Designing an antibody Fv against Brevundimonas anthranilate phosphoribosyltransferase

This site asks a binder to cover a largely polar, acid-rich surface, where burying a charged group means paying for the water it loses. The target is a sequence from the anthranilate phosphoribosyltransferase of an unclassified Brevundimonas, possibly a single domain. Its helices and loops present carboxylates and hydroxyls, interspersed with a few aliphatic and basic side chains.

Target sequence: MTDQDAQSNEPATDLSVLDRVLTAFTTAVESEEGLADTAQRLVDTLITKKDLSEAAISQALFGGDPA

Starting Fv: VH: QVQLVQSGAEVKKPGSSVKVSCKASGGSFGNYPISWVRQAPGQGLEWMGWIIPSDDLANYAQKFQGRVIITADESSNTAYMELNSLKSEDTAVYYCAKSDDEQPESIILLLRLGFEIWGQGTMVTVSS VL: DIVLTQTPLSLPVSLGDQASISCRSSQSLVNSNGNNLLHWYLQKPGQSPKLLIYKASNRASGVPDRFSGSGSGTDFTLKISRVEAEDLGVYFCSQSRPSTRRTFGAGTKLELK

Modelled complex:
């Protein structure tokens, strides 16, 4: 079958645009000094749980780090 | 299963550059990250960086930032690691490596897996 | 960067012995979904590293069940129930919790007495 490597169950042609954007974003945050734990919370929220709500993002950015 | 075949050993002078190739066969490294790891003689392993070839997105360990360039050519299934301004401390075996998950849910999760597939290594010797 | 400290650095054994190698992390390697992002490799002389254990306790494909991994958080152990000649070499732990800051332990050389 000529189209078996381009099926809809794979990310769009490799990665969805959203997954590519979130990967680039979370790895950039991870690369910053002192932000590794924040990056981990962002990965869990945005990529693992797929929760893009404002409340969840705010929790990932600020909720594990008392001022 | 994908296999990684690297270019041959090189002898370089301080101040020069080296570019090591890593060719995938038995499959494509498409959107799968390729990492580079080096090992000085008698020493441990040191991660240098990765590339996601389909996005041309690379990330480098802080130690190598500014001296290393990791690239990929999807049409030839080949990744490259170029290390500039070579010093004697850069004498090492250089490996490419990747995970073997063919059904990723996301790329970031692939970036966190262990390396199931390793190239054979490329010895780079930097001496005057 | 997360520092991984392996002990011992050299482990002399006789064939058939049990062997136990420790890896201690300077920071927790557990992520929010409970996975420990710690991996074990064996490097035999003149060869590339070979993945043995991933995510602390999962054996990679083709790895004999005499190898087992355990631990969580900051303290991890690789055990070999009966050492065979093919098991000799250097064992490395590695962490991938920050995907852009992977690190390796210094290695533990498993060698004959």

All structures and binding outcomes here are computed predictions, and none comes from an assay. Numbering runs sequentially along each chain and follows no antibody scheme. Binder residues are labelled heavy or light, and the parent is the best design so far.

In the starting model, heavy CDR2 lies against target Arg20, Ala24 and Thr27, while heavy CDR3 reaches target Leu15, Thr23, Val43 and Ile47. Light CDR3 gathers around target Glu30, and light CDR1 meets target Gln40 and Asp44.

Mutant 1. Heavy Asp55Tyr with heavy Leu57Val is predicted to bind on par with the parent, which stays. In CDR2, the tyrosine gives up a salt bridge to target Arg20, but still rests against it and hydrogen-bonds to target Asp19. The shorter valine loses target Ala24, and heavy Ile107 loses target Thr23. These gains and losses may cancel.

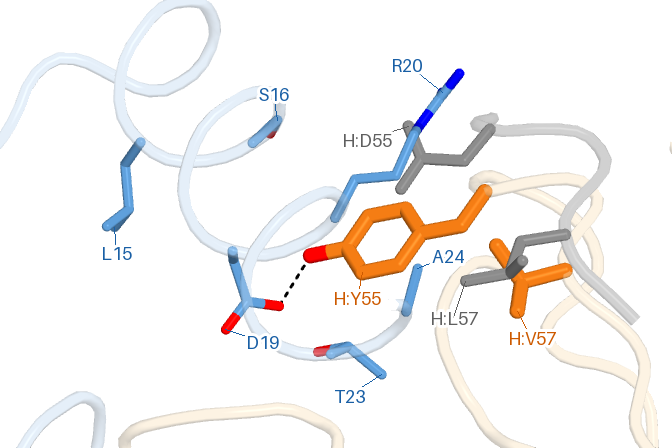
Heavy Asp55Tyr and Leu57Val near target Asp19, Arg20 and Ala24, with old side chains gray, new ones orange and target residues blue. Here and below, any dashes link polar atoms that lie close in one sampled model; only those that persist from model to model count as bonds in the text.

Mutant 2. Heavy Asn31Lys is set against the parent, and its computed binding is indistinguishable. The CDR1 asparagine only grazes target Asp14 and Leu15, and lysine merely extends that light contact to target Thr13. Despite the nearby carboxylate, no salt bridge forms, and the mutation is dropped.

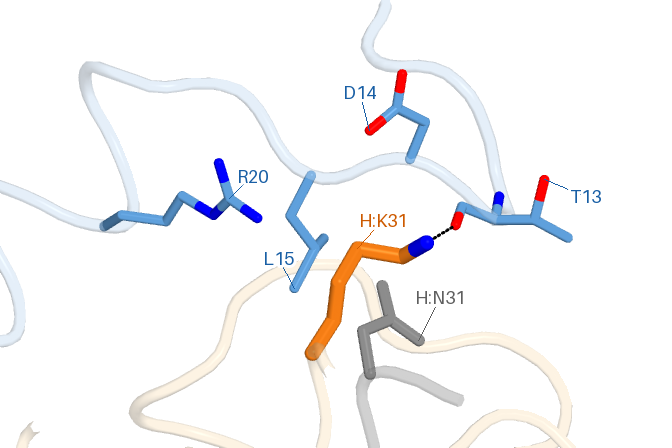
Heavy Asn31Lys beside target Thr13, Asp14, Leu15 and Arg20.

Mutant 3. For heavy Ser106Met with light Thr100Asn, the predicted outcome against the parent is a loss. In the parent, the heavy CDR3 serine skims target Asp19 and Ile47, while the light CDR3 threonine rests on target Thr27 and hydrogen-bonds to target Glu30. The mutant cannot be placed reliably on the target. Losing the threonine's fit is a plausible cause, but neither mutation is isolated, and neither is kept.

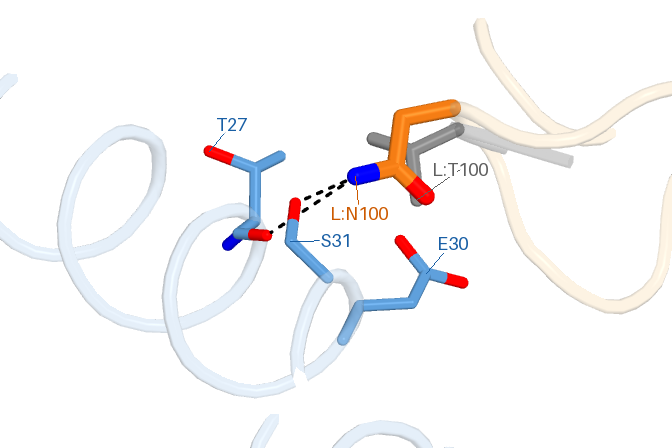
Light Thr100Asn with target Thr27, Glu30 and Ser31.

Mutant 4. The binder with heavy Ile108Lys and light Ser99Tyr is predicted to underperform the parent and is set aside. The heavy CDR3 isoleucine covers target Val43 and Ile47, and the light CDR3 serine hydrogen-bonds to target Glu30. The mutant's placement is too uncertain to show new contacts. Either a charge on that nonpolar patch or a bulky ring in the serine's place could be responsible.

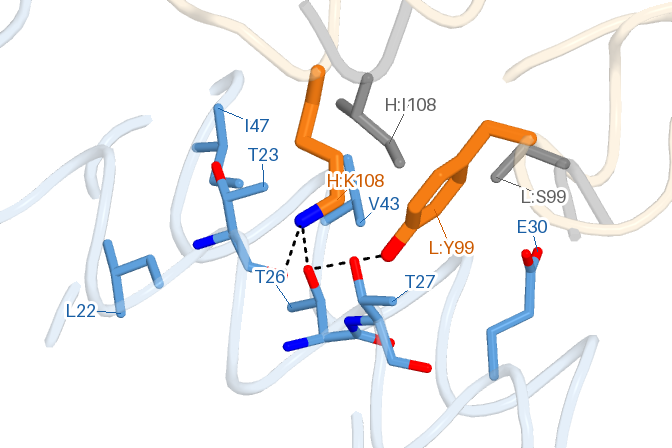
Heavy Ile108Lys and light Ser99Tyr with target Glu30, Val43 and Ile47.

Mutant 5. Light Ser99Val is expected to make the binder more potent at binding than the parent, and it is carried forward. Valine keeps the backbone hydrogen bond to target Glu30 but lacks the serine's side-chain bond, and heavy Ile107 slips off target Leu15. These contacts do not explain the gain. One possibility is that a compact, branched side chain steadies the loop.

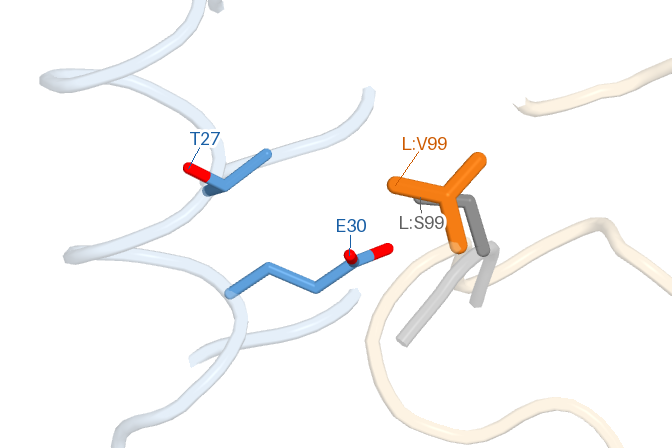
Light Ser99Val beside target Thr27 and Glu30.

Mutant 6. Heavy Ile108Pro with light Ser32Arg is predicted to bind far more loosely than the parent and is discarded. The isoleucine lies on target Val43 and Ile47, and the light CDR1 serine against target Asp44. No dependable arrangement emerges for their replacements. Proline may distort heavy CDR3, or arginine may be too large despite its complementary charge.

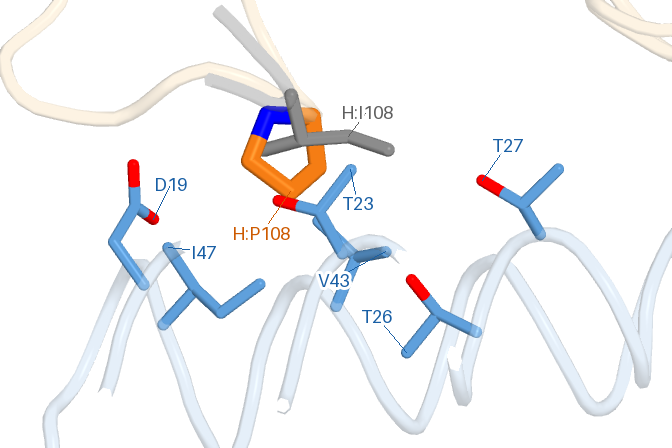
Heavy Ile108Pro near target Thr23, Val43 and Ile47.

Mutant 7. Set against the parent, heavy Asn31Asp with heavy Ile107Leu shows superior predicted binding, and it becomes the new parent. Where asparagine only brushes target Arg20, aspartate forms a salt bridge and also touches target Leu15. In CDR3, leucine preserves the backbone hydrogen bond to target Asp19 and the contact with target Thr23, while adding target Leu15 and Arg20. Charge pairing and a better fit of the branched chain may both contribute, but their shares are unknown.

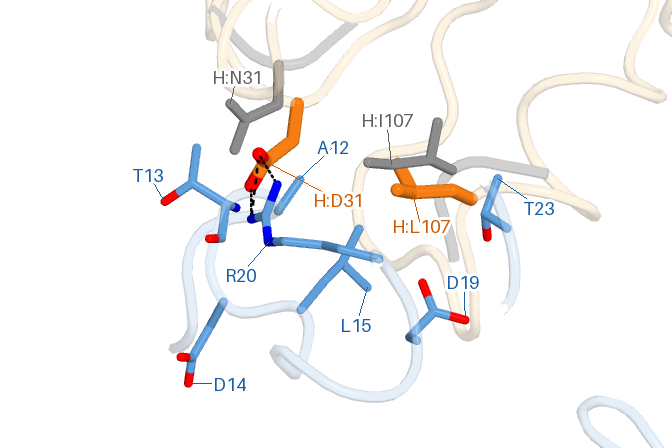
Heavy Ile107Leu and Asn31Asp with target Leu15, Asp19, Arg20 and Thr23.

Mutant 8. For heavy Glu102Asp, the computed outcome against the parent is a wash. Both acids make only glancing contact with target Ala12, so shortening this CDR3 side chain changes little at the interface. Glutamate stays.

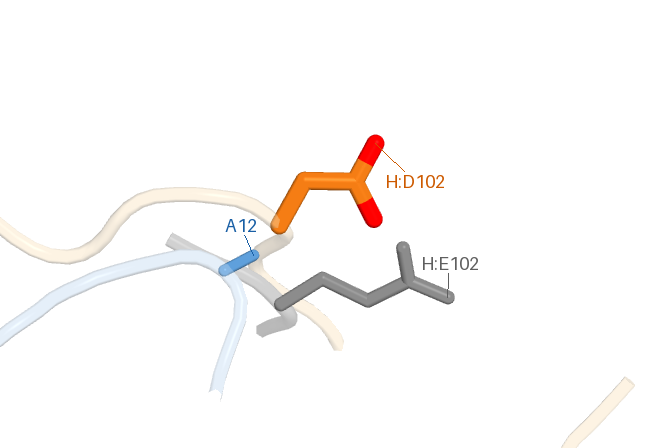
Heavy Glu102Asp near target Ala12.

Mutant 9. The binder with heavy Ser106Asn and light Pro98Phe is predicted to outbind the parent, and both mutations are kept. Asparagine settles against target Ile47, which serine only skims. In light CDR3, phenylalanine retains the proline's contact with target Glu30 and extends to target Ala36 and Gln40. Elsewhere, packing lapses between heavy Ile108 and target Ile47 and between light Ser32 and target Asp44, and light Arg101 loses its hydrogen bond to the target Ser31 backbone. The added coverage seems to outweigh these losses, though neither mutation can be credited alone.

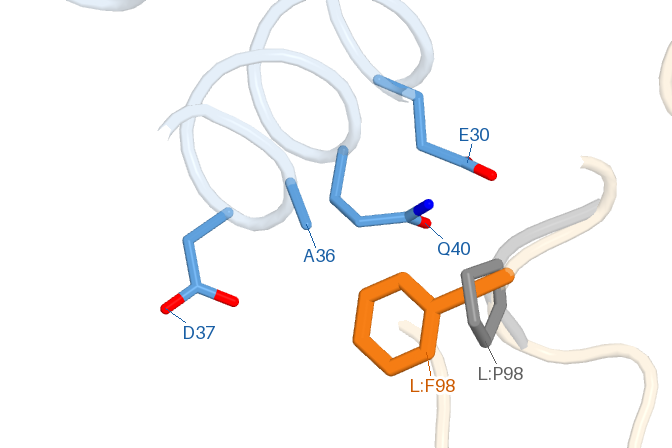
Light Pro98Phe with target Glu30, Ala36, Asp37 and Gln40.

Mutant 10. Heavy Gly30Asn with heavy Glu102Lys is expected to leave binding about as potent as the parent's. The CDR1 asparagine reaches target Pro11, where glycine has no lasting contact, and lysine meets target Ser8 in place of the glutamate's faint touch on target Ala12. The binder also shifts. These loop contacts bring no evident advantage, and the parent stands.

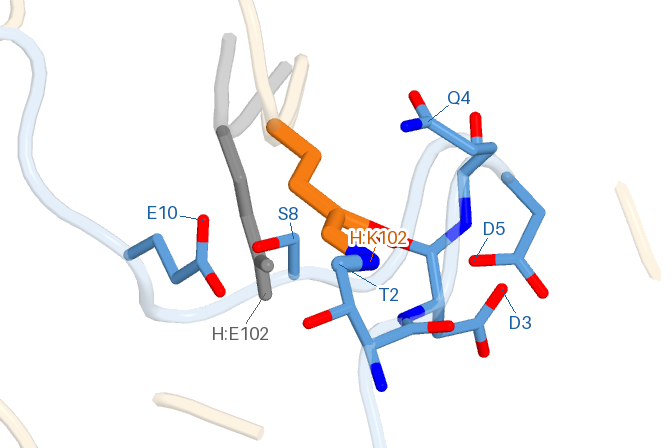
Heavy Glu102Lys near target Asp5, Ser8 and Glu10, with the old binder laid onto the new pose.

Mutant 11. Heavy Ile108Gly with heavy Leu109Thr is predicted to bind more loosely than the parent and is dropped. Glycine gives up the isoleucine's contact with target Val43 and scarcely reaches target Thr23, while neither residue at heavy 109 engages the target steadily. The binder moves, and heavy Arg112 trades a hydrogen bond to target Gln40 for a salt bridge to target Glu30. Lost nonpolar packing is a likely cause, though either mutation could alter the loop's shape.

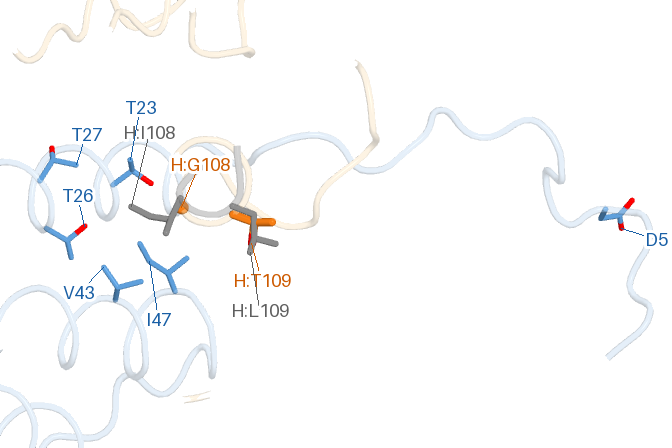
Heavy Ile108Gly and Leu109Thr with target Thr23, Val43 and Ile47.

Mutant 12. Light Val99Lys is compared with the parent, and its modelled binding is inferior. Lysine keeps the backbone hydrogen bond to target Glu30, adds a salt bridge to it, hydrogen-bonds to target Thr26 and touches target Thr27. However, the binder shifts, and light Arg97 loses its backbone hydrogen bond to target Gln40. Accommodating and desolvating a long, charged chain may cost more than the new contacts return. Valine stays.

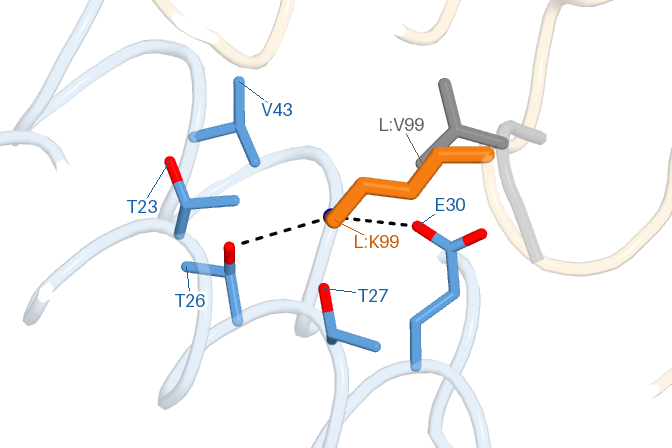
Light Val99Lys beside target Thr26, Thr27 and Glu30.

Mutant 13. Heavy Glu102Asp, repeated on the current parent, is again a predicted wash. The glutamate's marginal contact with target Ala12 disappears with the shorter acid, which suggests that it contributes little. The parent is unchanged.

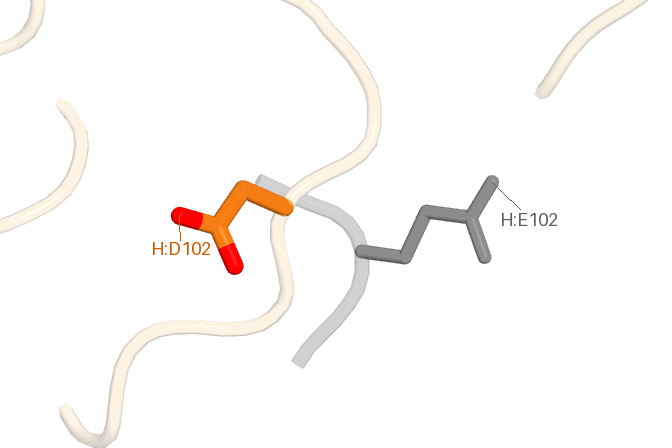
Heavy Glu102Asp, with no target residue close enough to be drawn.

Mutant 14. The binder with heavy Ile108Glu and light Asn33Asp falls short of the parent in predicted binding and is not kept. Glutamate lies against target Val43 and Ile47, where isoleucine covers target Thr23 and Val43. The light CDR1 aspartate loses the asparagine's slight contact with target Thr48, and light Arg97 loses its backbone hydrogen bond to target Gln40. A carboxylate on nonpolar surface is probably costly, though either new acid could also be repelled by this acidic target.

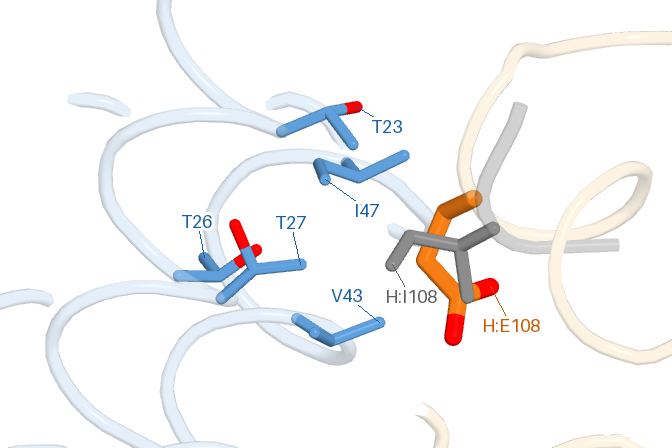
Heavy Ile108Glu with target Thr23, Val43 and Ile47.

Mutant 15. Heavy Ser54His with heavy Leu107Gly is expected to make binding less potent than the parent's. In CDR2, histidine loses the serine's hydrogen bond to target Arg20. Glycine holds none of the leucine's contacts with target Leu15, Asp19, Arg20 and Thr23. As the binder repositions, heavy Asn106 gains hydrogen bonds to target Asp19 and Thr23, but heavy Asp31 loses its salt bridge. Both mutations may undermine the cluster around target Arg20, and both are dropped.

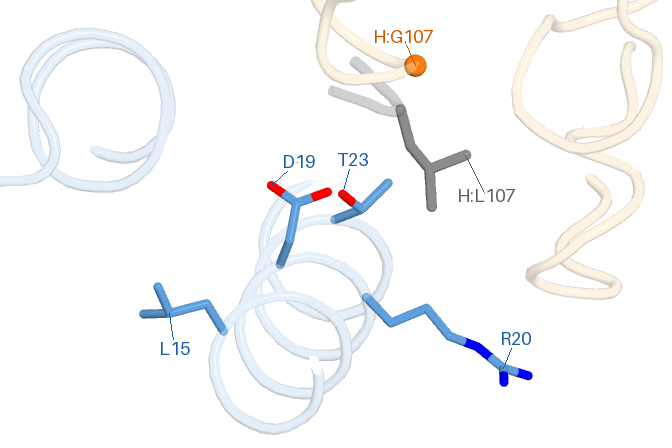
Heavy Leu107Gly with target Leu15, Asp19, Arg20 and Thr23.

Mutant 16. Heavy Leu57Tyr is predicted to bind about as tightly as the parent. Tyrosine keeps the leucine's contact with target Ala24 and adds hydrogen bonds to that residue's backbone and to target Thr27. These may only replace bonds otherwise made to water. Leucine stays.

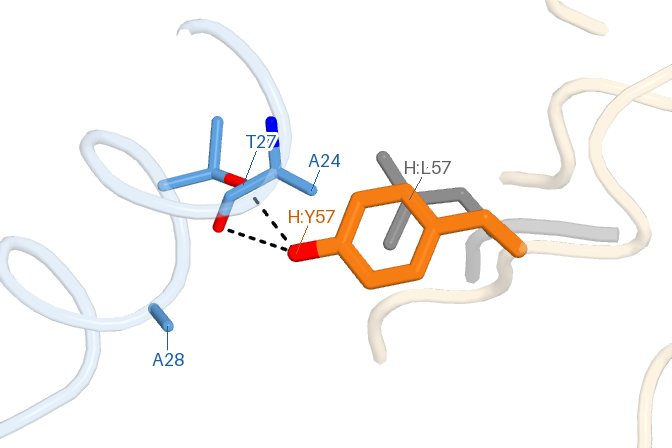
Heavy Leu57Tyr beside target Ala24, Thr27 and Ala28.

Mutant 17. Set against the parent, heavy Leu107Trp shows far inferior predicted binding and is rejected. Tryptophan leans on target Asp19 and Arg20, but loses the leucine's contacts with target Leu15 and Thr23 and its backbone hydrogen bond. The binder shifts and the salt bridge from heavy Asp31 to target Arg20 breaks, although heavy Ile108 regains target Ile47. The indole appears too large for the space that leucine fills.

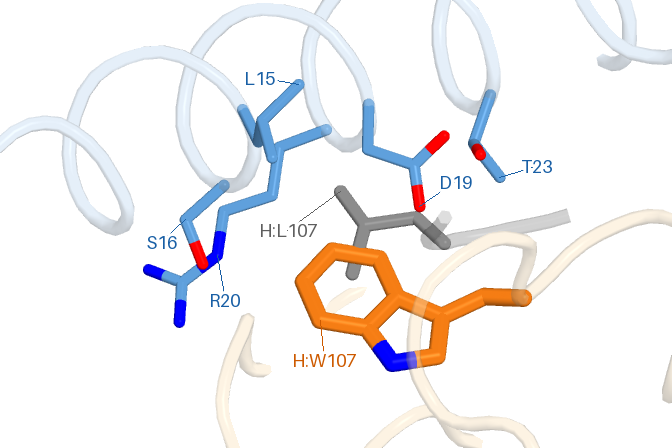
Heavy Leu107Trp with target Leu15, Asp19, Arg20 and Thr23.

The best design is mutant 9, which carries heavy Asn31Asp, Ser106Asn and Ile107Leu with light Pro98Phe and Ser99Val. Its predicted binding is far better than that of the starting Fv, and its interface is modelled with moderate confidence.

Final Fv: VH: QVQLVQSGAEVKKPGSSVKVSCKASGGSFGDYPISWVRQAPGQGLEWMGWIIPSDDLANYAQKFQGRVIITADESSNTAYMELNSLKSEDTAVYYCAKSDDEQPENLILLLRLGFEIWGQGTMVTVSS VL: DIVLTQTPLSLPVSLGDQASISCRSSQSLVNSNGNNLLHWYLQKPGQSPKLLIYKASNRASGVPDRFSGSGSGTDFTLKISRVEAEDLGVYFCSQSRFVTRRTFGAGTKLELK

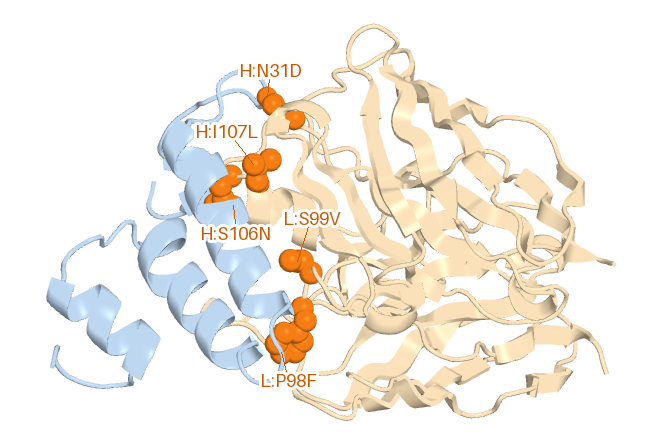
The whole final complex, with the target pale blue, the binder pale orange and side chains that differ from the start as orange spheres.

The predictions favor medium-sized aliphatic side chains in heavy CDR3: leucine at heavy 107 against target Leu15, Arg20 and Thr23, and isoleucine at heavy 108 against target Thr23 and Val43. Around target Arg20, the favored design places heavy Asp31, Ser54 and Asp55, although the last is replaced without net loss in one paired mutant. Near target Glu30, the predictions favor a compact valine at light 99, the only gain traced to a single mutation, beside the hydrogen-bonding light Thr100. An aromatic ring at light 98 and asparagine at heavy 106 are supported as a pair.

The predictions argue against tryptophan at heavy 107 and lysine at light 99. Paired mutants also caution against glycine at heavy 107, and against charge, proline or glycine at heavy 108. The mutations tried at heavy 30, 57 and 102 make little difference. Extra polar contacts alone do not reliably improve predicted binding here, and the favored designs keep their nonpolar packing while pairing charges around it.